Engineer: What surface does the nanobody cover on its target, the actinomycete transcriptional regulator WhiB? Here are the sequences.

Target: MDWELAACRDHDPELFFPVTSLGPGSAQLAAAKAVCASCPIQRGCLQWAMDTGQEAGVWGGTSEDDRRAMRRASRVGTAAA

Starting nanobody: QVQLQESGGGLVQAGGSLRLSCAASRSIVSINIINWYRQPPGMQRELVATIIRSGRTTYADSVKGRFTISRDRARNTVYLQMNSLKPEDTGVYYCNAIPLGGGNYPRGEYWGQGTQVTVSS

Predicted complex (target, then binder):
Amino acid sequence: MDWELAACRDHDPELFFPVTSLGPGSAQLAAAKAVCASCPIQRGCLQWAMDTGQEAGVWGGTSEDDRRAMRRASRVGTAAA
Amino acid sequence: QVQLQESGGGLVQAGGSLRLSCAASRSIVSINIINWYRQPPGMQRELVATIIRSGRTTYADSVKGRFTISRDRARNTVYLQMNSLKPEDTGVYYCNAIPLGGGNYPRGEYWGQGTQVTVSS
């Protein structure tokens, strides 16, 4: 994983830790996701966050709630297989 | 480079308490994400608690209300207060530090050596 390519390098770190009470429609969350949308390592960043179980923050264009939903969907899919 | 050293593990009876410490070799203010993980016998390592630079904390559902992560910036130490311990809490507890660069990317991923916690019934 080449973290030196991350698009978020020049942004305020706090942008990527939105207050969770604002929900998925918040302007801060949307801004953080927009930065990640331009990131050349977006998919790898997301995979790292999923593999390490990161609870807090926006990683690879995903919020805490997004990743929880992804983990739940994966467990259901695995159990069905 | 961040060196982490855990301490405070041991044997305790169910219902008891322990406080784990994680001493860092550099200022914890520069470390954006600090985690406690645990590895139960024969199982995969699992995230237990997180504290981020702002002080916000998160916990695994299995420990909410019983465990508290905190930090002492003056002592460069992160704590895990474990109350109402259960045999299921038995495992090796690891401190983990993830300093971030600008934005939100890991500059590294550092682990302590682990401290054994054993909760007898």

Analyst: It covers a patch of helices and loops that mixes aromatic and charged side chains. Every structure here is computed, and every outcome comes from a prediction rather than a measurement. Numbering runs sequentially along each chain, with no antibody scheme.

Engineer: The opening replacement is Asn104Ile, in the binder's CDR3. How does it fare?

Analyst: Predicted binding is far stronger. The starting design has no reliable placement, whereas Ile104 settles against the target's Phe16, Phe17 and Trp59. A hydrophobic side chain probably suits these rings better than a polar amide. This becomes the parent sequence, the running best on which later rounds build.

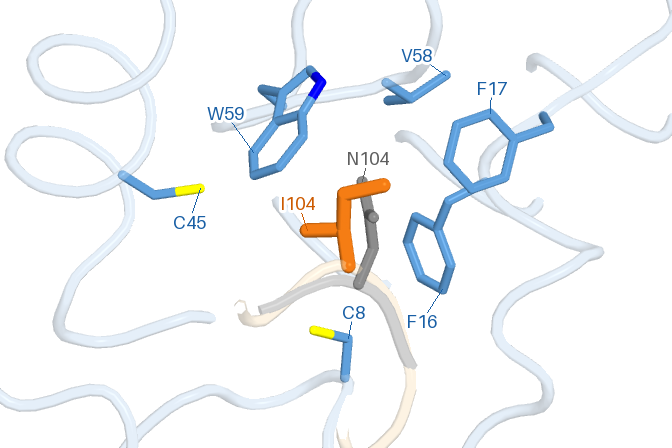
Asn104Ile near the target's Phe16, Phe17 and Trp59, with the old side chain gray, the new one orange and target residues blue. Dashes in these pictures mark polar contacts in a single prediction; the text follows the consensus of the predictions, so the two can differ.

Engineer: What about Ile33Val/Leu100Trp, in CDR1 and CDR3?

Analyst: It ranks far worse, and the model cannot place it confidently. In the parent, Ile33 lies against the target's Phe17 and Trp59, and Leu100 against Phe17. Valine may fall short or tryptophan may crowd the site. The parent stays.

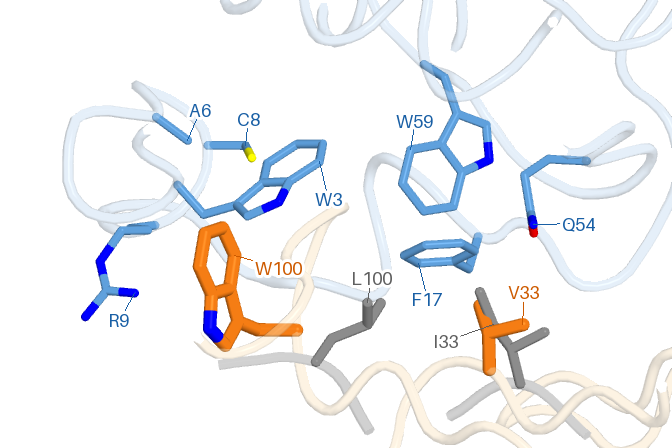
Ile33Val/Leu100Trp near the target's Phe17 and Trp59.

Engineer: And Arg56Leu/Pro106Ser, in CDR2 and CDR3?

Analyst: By the model, it is far less likely to bind, so neither is kept. Arg56 forms a salt bridge with the target's Glu64, and Pro106 rests on Trp3, Trp48 and Trp59. The variant gives up both a charge and a rigid, nonpolar ring, and either loss could explain its uncertain placement.

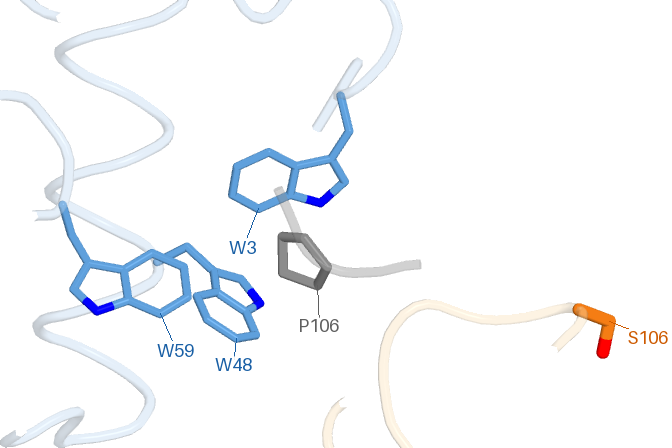
Pro106Ser, laid onto the earlier design's pose, with the target's Trp3, Trp48 and Trp59.

Engineer: What does Gly102Leu do in CDR3?

Analyst: Predicted binding is far weaker. Gly102 only grazes the target's Cys8, Arg9, His11 and Pro13. Leucine packs against Arg9, and the binder's Ile98 gains contact with Trp48, so lost packing is not the evident cause. The loop may need glycine's flexibility, and the parent keeps it.

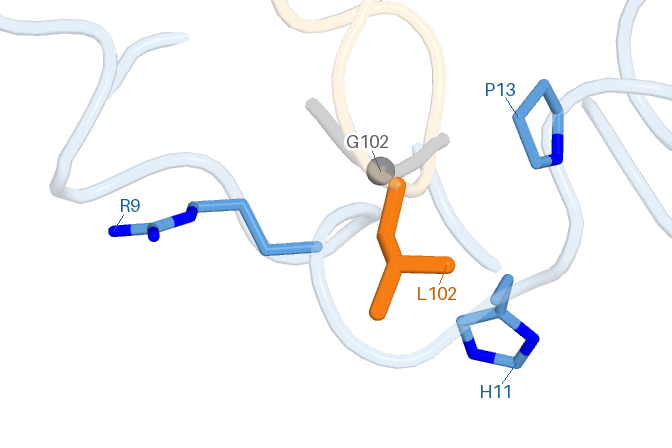
Gly102Leu beside the target's Arg9, His11 and Pro13.

Engineer: How about Tyr59Arg/Gly102Ser?

Analyst: That ranks worse and is dropped. Tyr59 in CDR2 brushes the target's Arg68, while arginine there finds no lasting partner. Ser102 lies against Arg9 and hydrogen-bonds to its backbone. The binder's Ile104 also reaches Gly57, and its Glu109 packs and hydrogen-bonds with Trp48. These gains leave the decline unexplained.

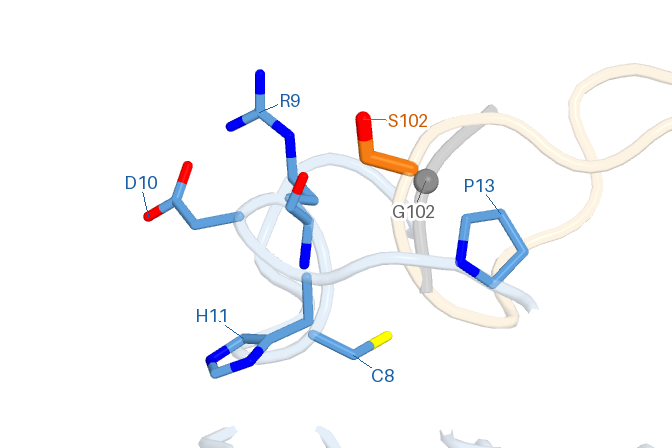
Gly102Ser near the target's Cys8, Arg9 and His11.

Engineer: What happens with Gly102Thr/Gly103Asp?

Analyst: Predicted binding falls sharply, and no dependable pose emerges. Beside the lightly touching Gly102, the parent's Gly103 makes backbone-to-backbone hydrogen bonds with the target's Cys8 and His11. Side chains could obstruct such a close approach, though the pair cannot show which matters. Both glycines stay.

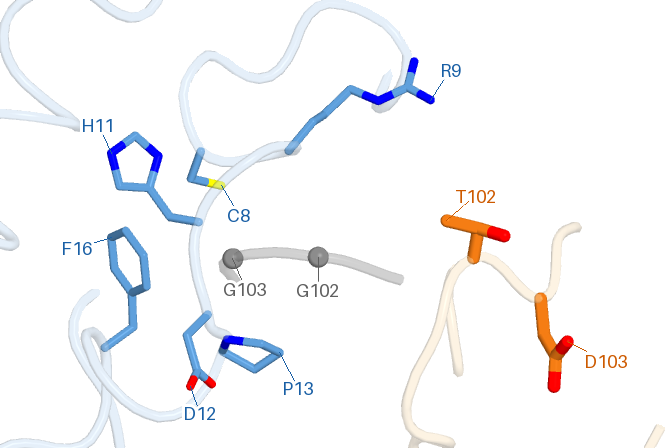
Gly102Thr/Gly103Asp, laid onto the earlier design's pose, near the target's Cys8, Arg9 and His11.

Engineer: Next is Thr58Tyr/Ile104Met, in CDR2 and CDR3.

Analyst: It ranks better and becomes the parent sequence. Thr58 only skims the target's Glu55, Ala56 and Glu64, whereas tyrosine packs against them and hydrogen-bonds to Glu64. Met104 keeps isoleucine's aromatic partners.

Elsewhere in the binder, Arg56 gains a hydrogen bond to the Pro18 backbone, Ile98 packs on Trp48 and Glu109 hydrogen-bonds to it, while Pro106 leaves Trp48 and Trp59. Tyrosine's reach is a plausible benefit, but neither replacement can take sole credit.

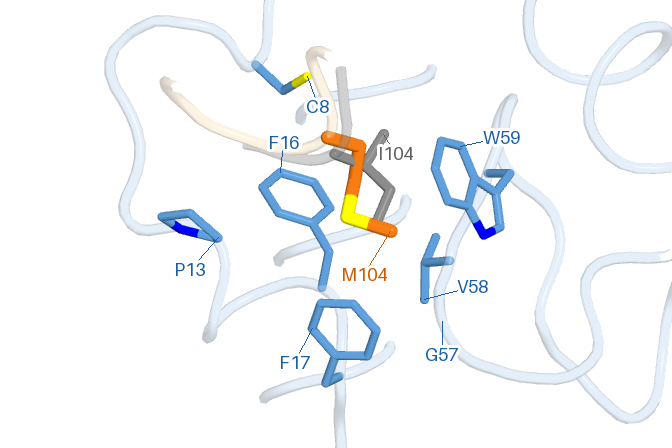
Ile104Met among the target's Phe16, Phe17 and Trp59.

Engineer: What follows from Ile98Val, in CDR3?

Analyst: The model finds it far less likely to bind. Ile98 leans on the target's Trp48, but the shorter valine hardly reaches Trp48 or Gln54. Although the binder's Pro106 regains Trp48, Arg56 loses its bond to Pro18, and Tyr58 loses its Glu55 packing and Glu64 bond. Removing one methyl group seems to shift the wider interface, so isoleucine stays.

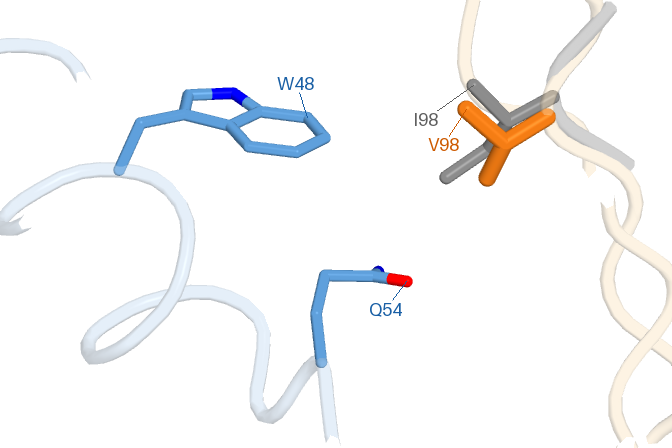
Ile98Val beside the target's Trp48 and Gln54.

Engineer: And Pro99Glu/Gly108Glu, both in CDR3?

Analyst: Predicted binding is stronger, and both enter the parent sequence. Neither position holds a steady contact with the target before or after. The binder's Pro106 returns to Trp48, while Ile98 and Glu109 lose their hold on it. The loop's shape may have changed, but the contacts do not account for the gain.

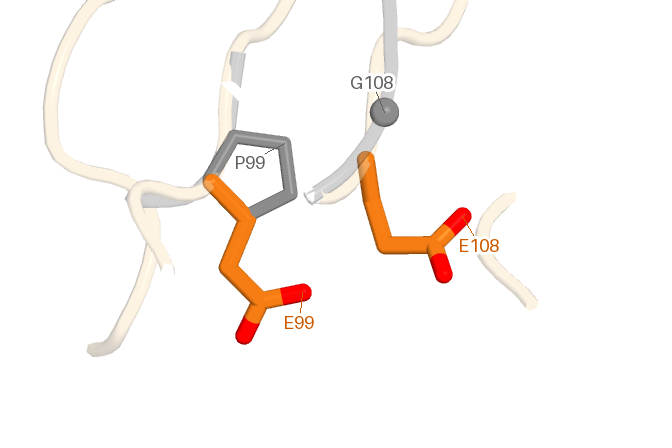
Pro99Glu/Gly108Glu, with no target residue close enough to be drawn.

Engineer: How does Ile52Tyr/Gly103Asn compare?

Analyst: It ranks far worse, with no trustworthy placement. Ile52 in CDR2 sits against the target's Phe17, and Gly103 bonds to the Cys8 and His11 backbone. Extra bulk could disrupt either site. The parent is unchanged.

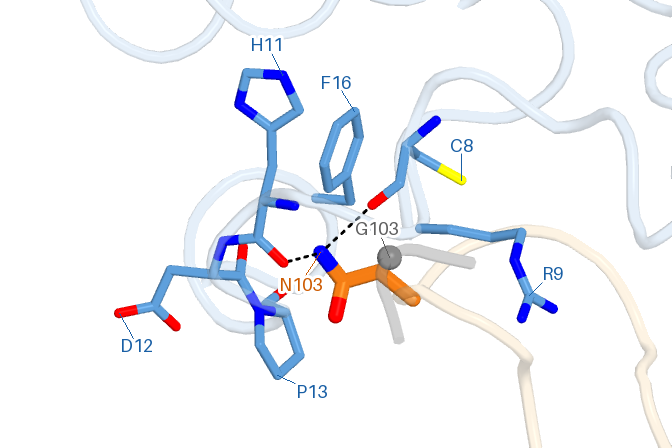
Gly103Asn near the target's Cys8, His11 and Pro13.

Engineer: What about Tyr59Leu/Ile98Met?

Analyst: Predicted binding is weaker, so neither carries forward. Leu59 loses tyrosine's faint contact with the target's Arg68. Ile98 now only brushes Trp48 and Gln54, and methionine restores packing on Trp48. That does not rescue the pair, and the contacts offer no clear cause.

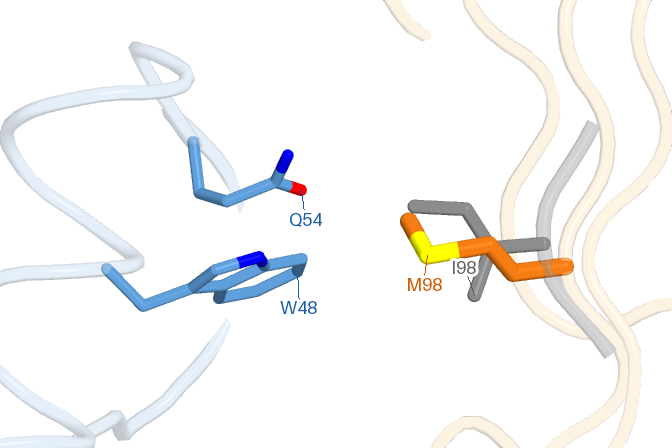
Ile98Met beside the target's Trp48 and Gln54.

Engineer: And Asn35Pro/Gly103Leu?

Analyst: This one is far less likely to bind, by the model, and is set aside without a convincing pose. Asn35 in CDR1 lightly touches the target's Gln54. Proline could distort the binder's strand there, while leucine could block Gly103's backbone pairing with Cys8 and His11.

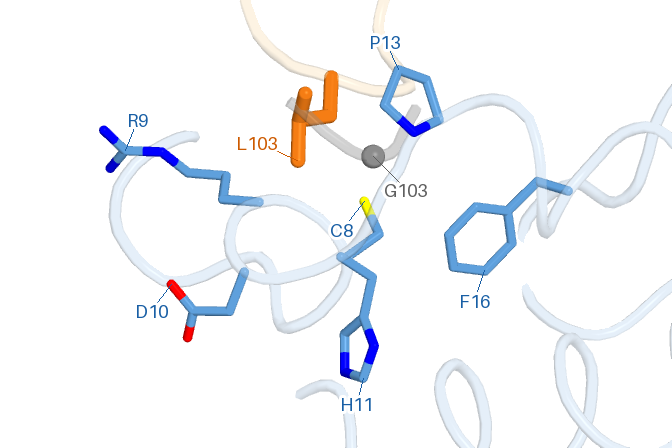
Gly103Leu near the target's Cys8, His11 and Pro13.

Engineer: What comes of Tyr59Pro/Leu100Glu?

Analyst: The ranking is far worse, and the placement uncertain. Tyr59 only grazes the target's Arg68, but Leu100 lies against Pro13 and Phe17. Glutamate would bring charge to that nonpolar patch, and proline might strain the binder's backbone. Neither is kept.

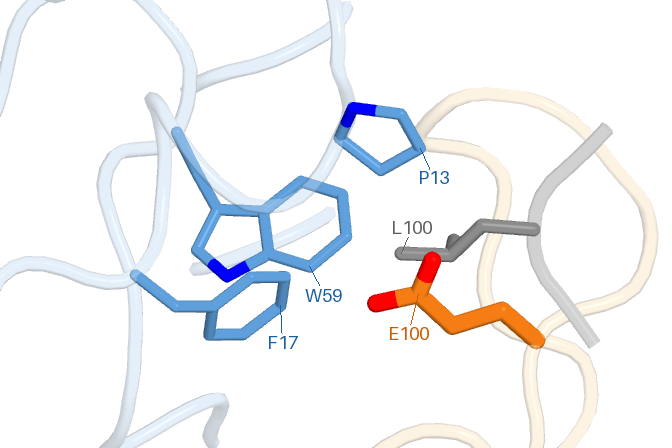
Leu100Glu near the target's Pro13, Phe17 and Trp59.

Engineer: How does Asn35Thr/Tyr58Leu do?

Analyst: Predicted binding is much weaker, and the parent stands. Thr35 loses the light touch on the target's Gln54. Leu58 keeps Ala56 but gives up tyrosine's packing on Glu55 and Glu64 and its hydrogen bond to Glu64. That fits a need for a long side chain with a polar tip, though Thr35 may contribute.

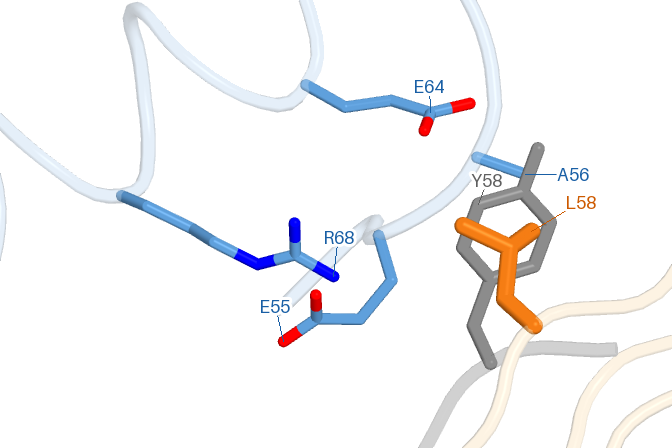
Tyr58Leu beside the target's Glu55, Ala56 and Glu64.

Engineer: And Thr50Ile/Arg53Lys, both in CDR2?

Analyst: It ranks far worse and is discarded. Thr50 skims the target's Ala56, whereas isoleucine packs on Glu55 and Ala56. Lys53, like arginine, scarcely meets Glu14. The binder's Tyr58 loses Glu55, perhaps displaced by Ile50, and its Lys64 moves away from the like-charged Arg68. These mixed changes do not explain so large a drop.

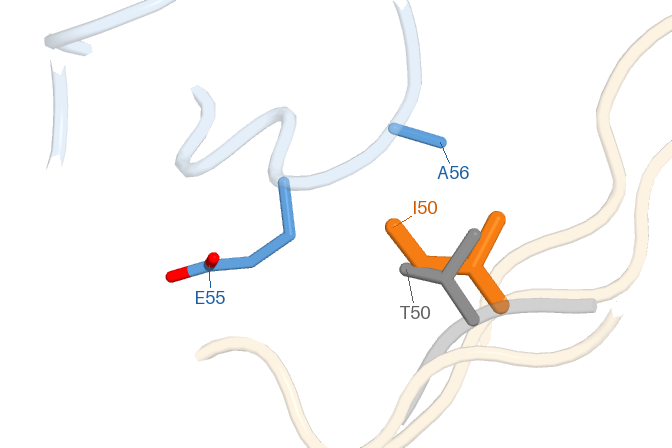
Thr50Ile beside the target's Glu55 and Ala56.

Engineer: What about Asn32Ile/Met104Phe, in CDR1 and CDR3?

Analyst: The model makes binding far less likely, so the parent remains. Asn32 brushes the target's Pro13, while Ile32 packs on Pro13 and Phe17. Phe104 keeps methionine's partners and adds Cys8, Pro13, Gly57 and Val58. The binder's Ile98, Tyr105 and Pro106 also gain packing, on Trp48, Ala6 and Trp59 respectively.

However, its Leu100 loses Pro13 and Phe17, and Arg56 loses its Pro18 bond. The new side chains may be displacing more useful contacts.

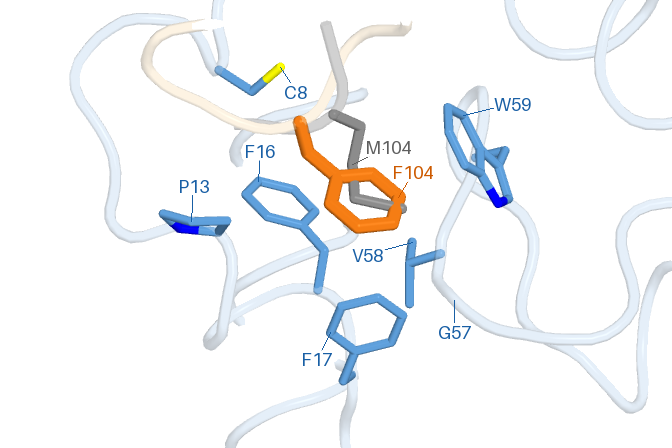
Met104Phe among the target's Pro13, Phe16, Phe17 and Trp59.

Engineer: And Ile52Leu/Met104Gly?

Analyst: Predicted binding is far weaker, with no settled pose. Glycine removes the side chain that meets the target's Phe16, Phe17 and Trp59, and leucine reshapes the one at 52 that meets Phe17. The emptied space at 104 seems the likelier cause, but it is not isolated. Both are dropped.

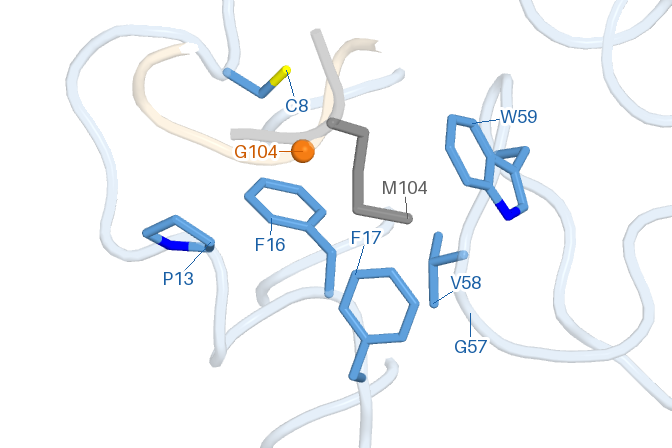
Met104Gly near the target's Phe16, Phe17 and Trp59.

Engineer: What does Gly103Gln do alone?

Analyst: It ranks far worse and is not kept. This single replacement is enough to lose the confident pose in which Gly103 bonds to the target's Cys8 and His11. Glutamine has the same backbone bonding groups, so the problem is probably room for a side chain, or a conformation that favors glycine.

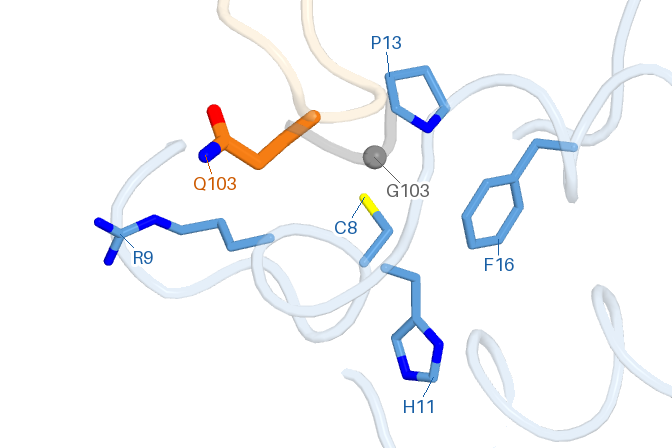
Gly103Gln near the target's Cys8, His11 and Pro13.

Engineer: And Gly103Asp/Tyr105Ile?

Analyst: By the model it is much less likely to bind, and it cannot be placed reliably. Isoleucine removes the Tyr105 ring that rests on the target's Trp3, but losing Gly103 at the Cys8 and His11 backbone could suffice. The parent stays.

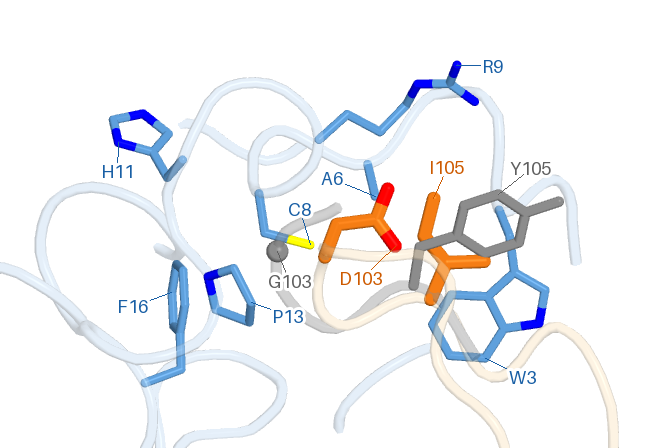
Gly103Asp/Tyr105Ile near the target's Trp3, Cys8 and His11.

Engineer: Which design is best overall?

Analyst: It carries Thr58Tyr/Pro99Glu/Asn104Met/Gly108Glu, ranks far better than the start and has a confidently predicted interface.

Final nanobody: QVQLQESGGGLVQAGGSLRLSCAASRSIVSINIINWYRQPPGMQRELVATIIRSGRTYYADSVKGRFTISRDRARNTVYLQMNSLKPEDTGVYYCNAIELGGGMYPREEYWGQGTQVTVSS

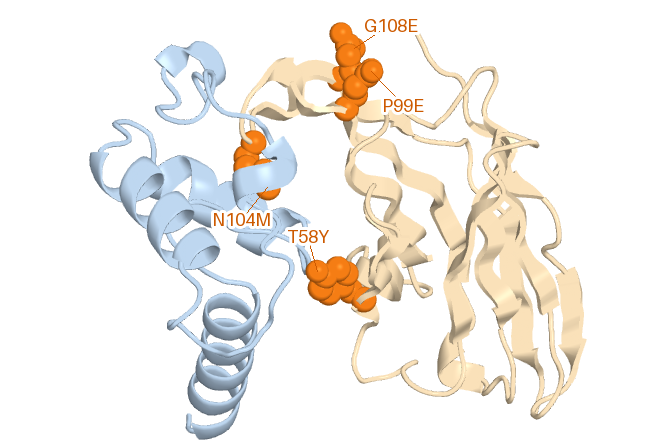
The whole final complex, with the target pale blue, the binder pale orange and side chains that differ from the start as orange spheres.

Engineer: So what does this target want from a binder?

Analyst: The predictions favor hydrophobic, nonaromatic side chains against the target's Phe16, Phe17 and Trp59, with methionine or isoleucine at binder position 104, supported by Ile33, Ile52 and Leu100. The binder's Tyr105 and Pro106 cover Trp3, and Pro106 also meets Trp48. Position 103 needs glycine, whose backbone pairs with Cys8 and His11. Glycine at 102 and isoleucine at 98 are also preferred, despite their light contacts.

Around that core, the model favors polar partners: the binder's Tyr58 for Glu64, and Arg56 for the Pro18 backbone. From the framework, Tyr37 hydrogen-bonds to Gln54 and the Thr52 backbone, Leu47 packs on Glu55, and Asp61 forms a salt bridge with Arg68, although no round probes these. The glutamates at binder positions 99 and 108 are favored as a pair, for unclear reasons.

The predictions argue against side chains at 102 and 103, shortening 98 and returning 104 to asparagine. Paired replacements also caution against leucine at 58, charge or bulk at 100, and glycine or phenylalanine at 104. Extra contacts alone are a poor guide, since several variants gain them and still rank worse.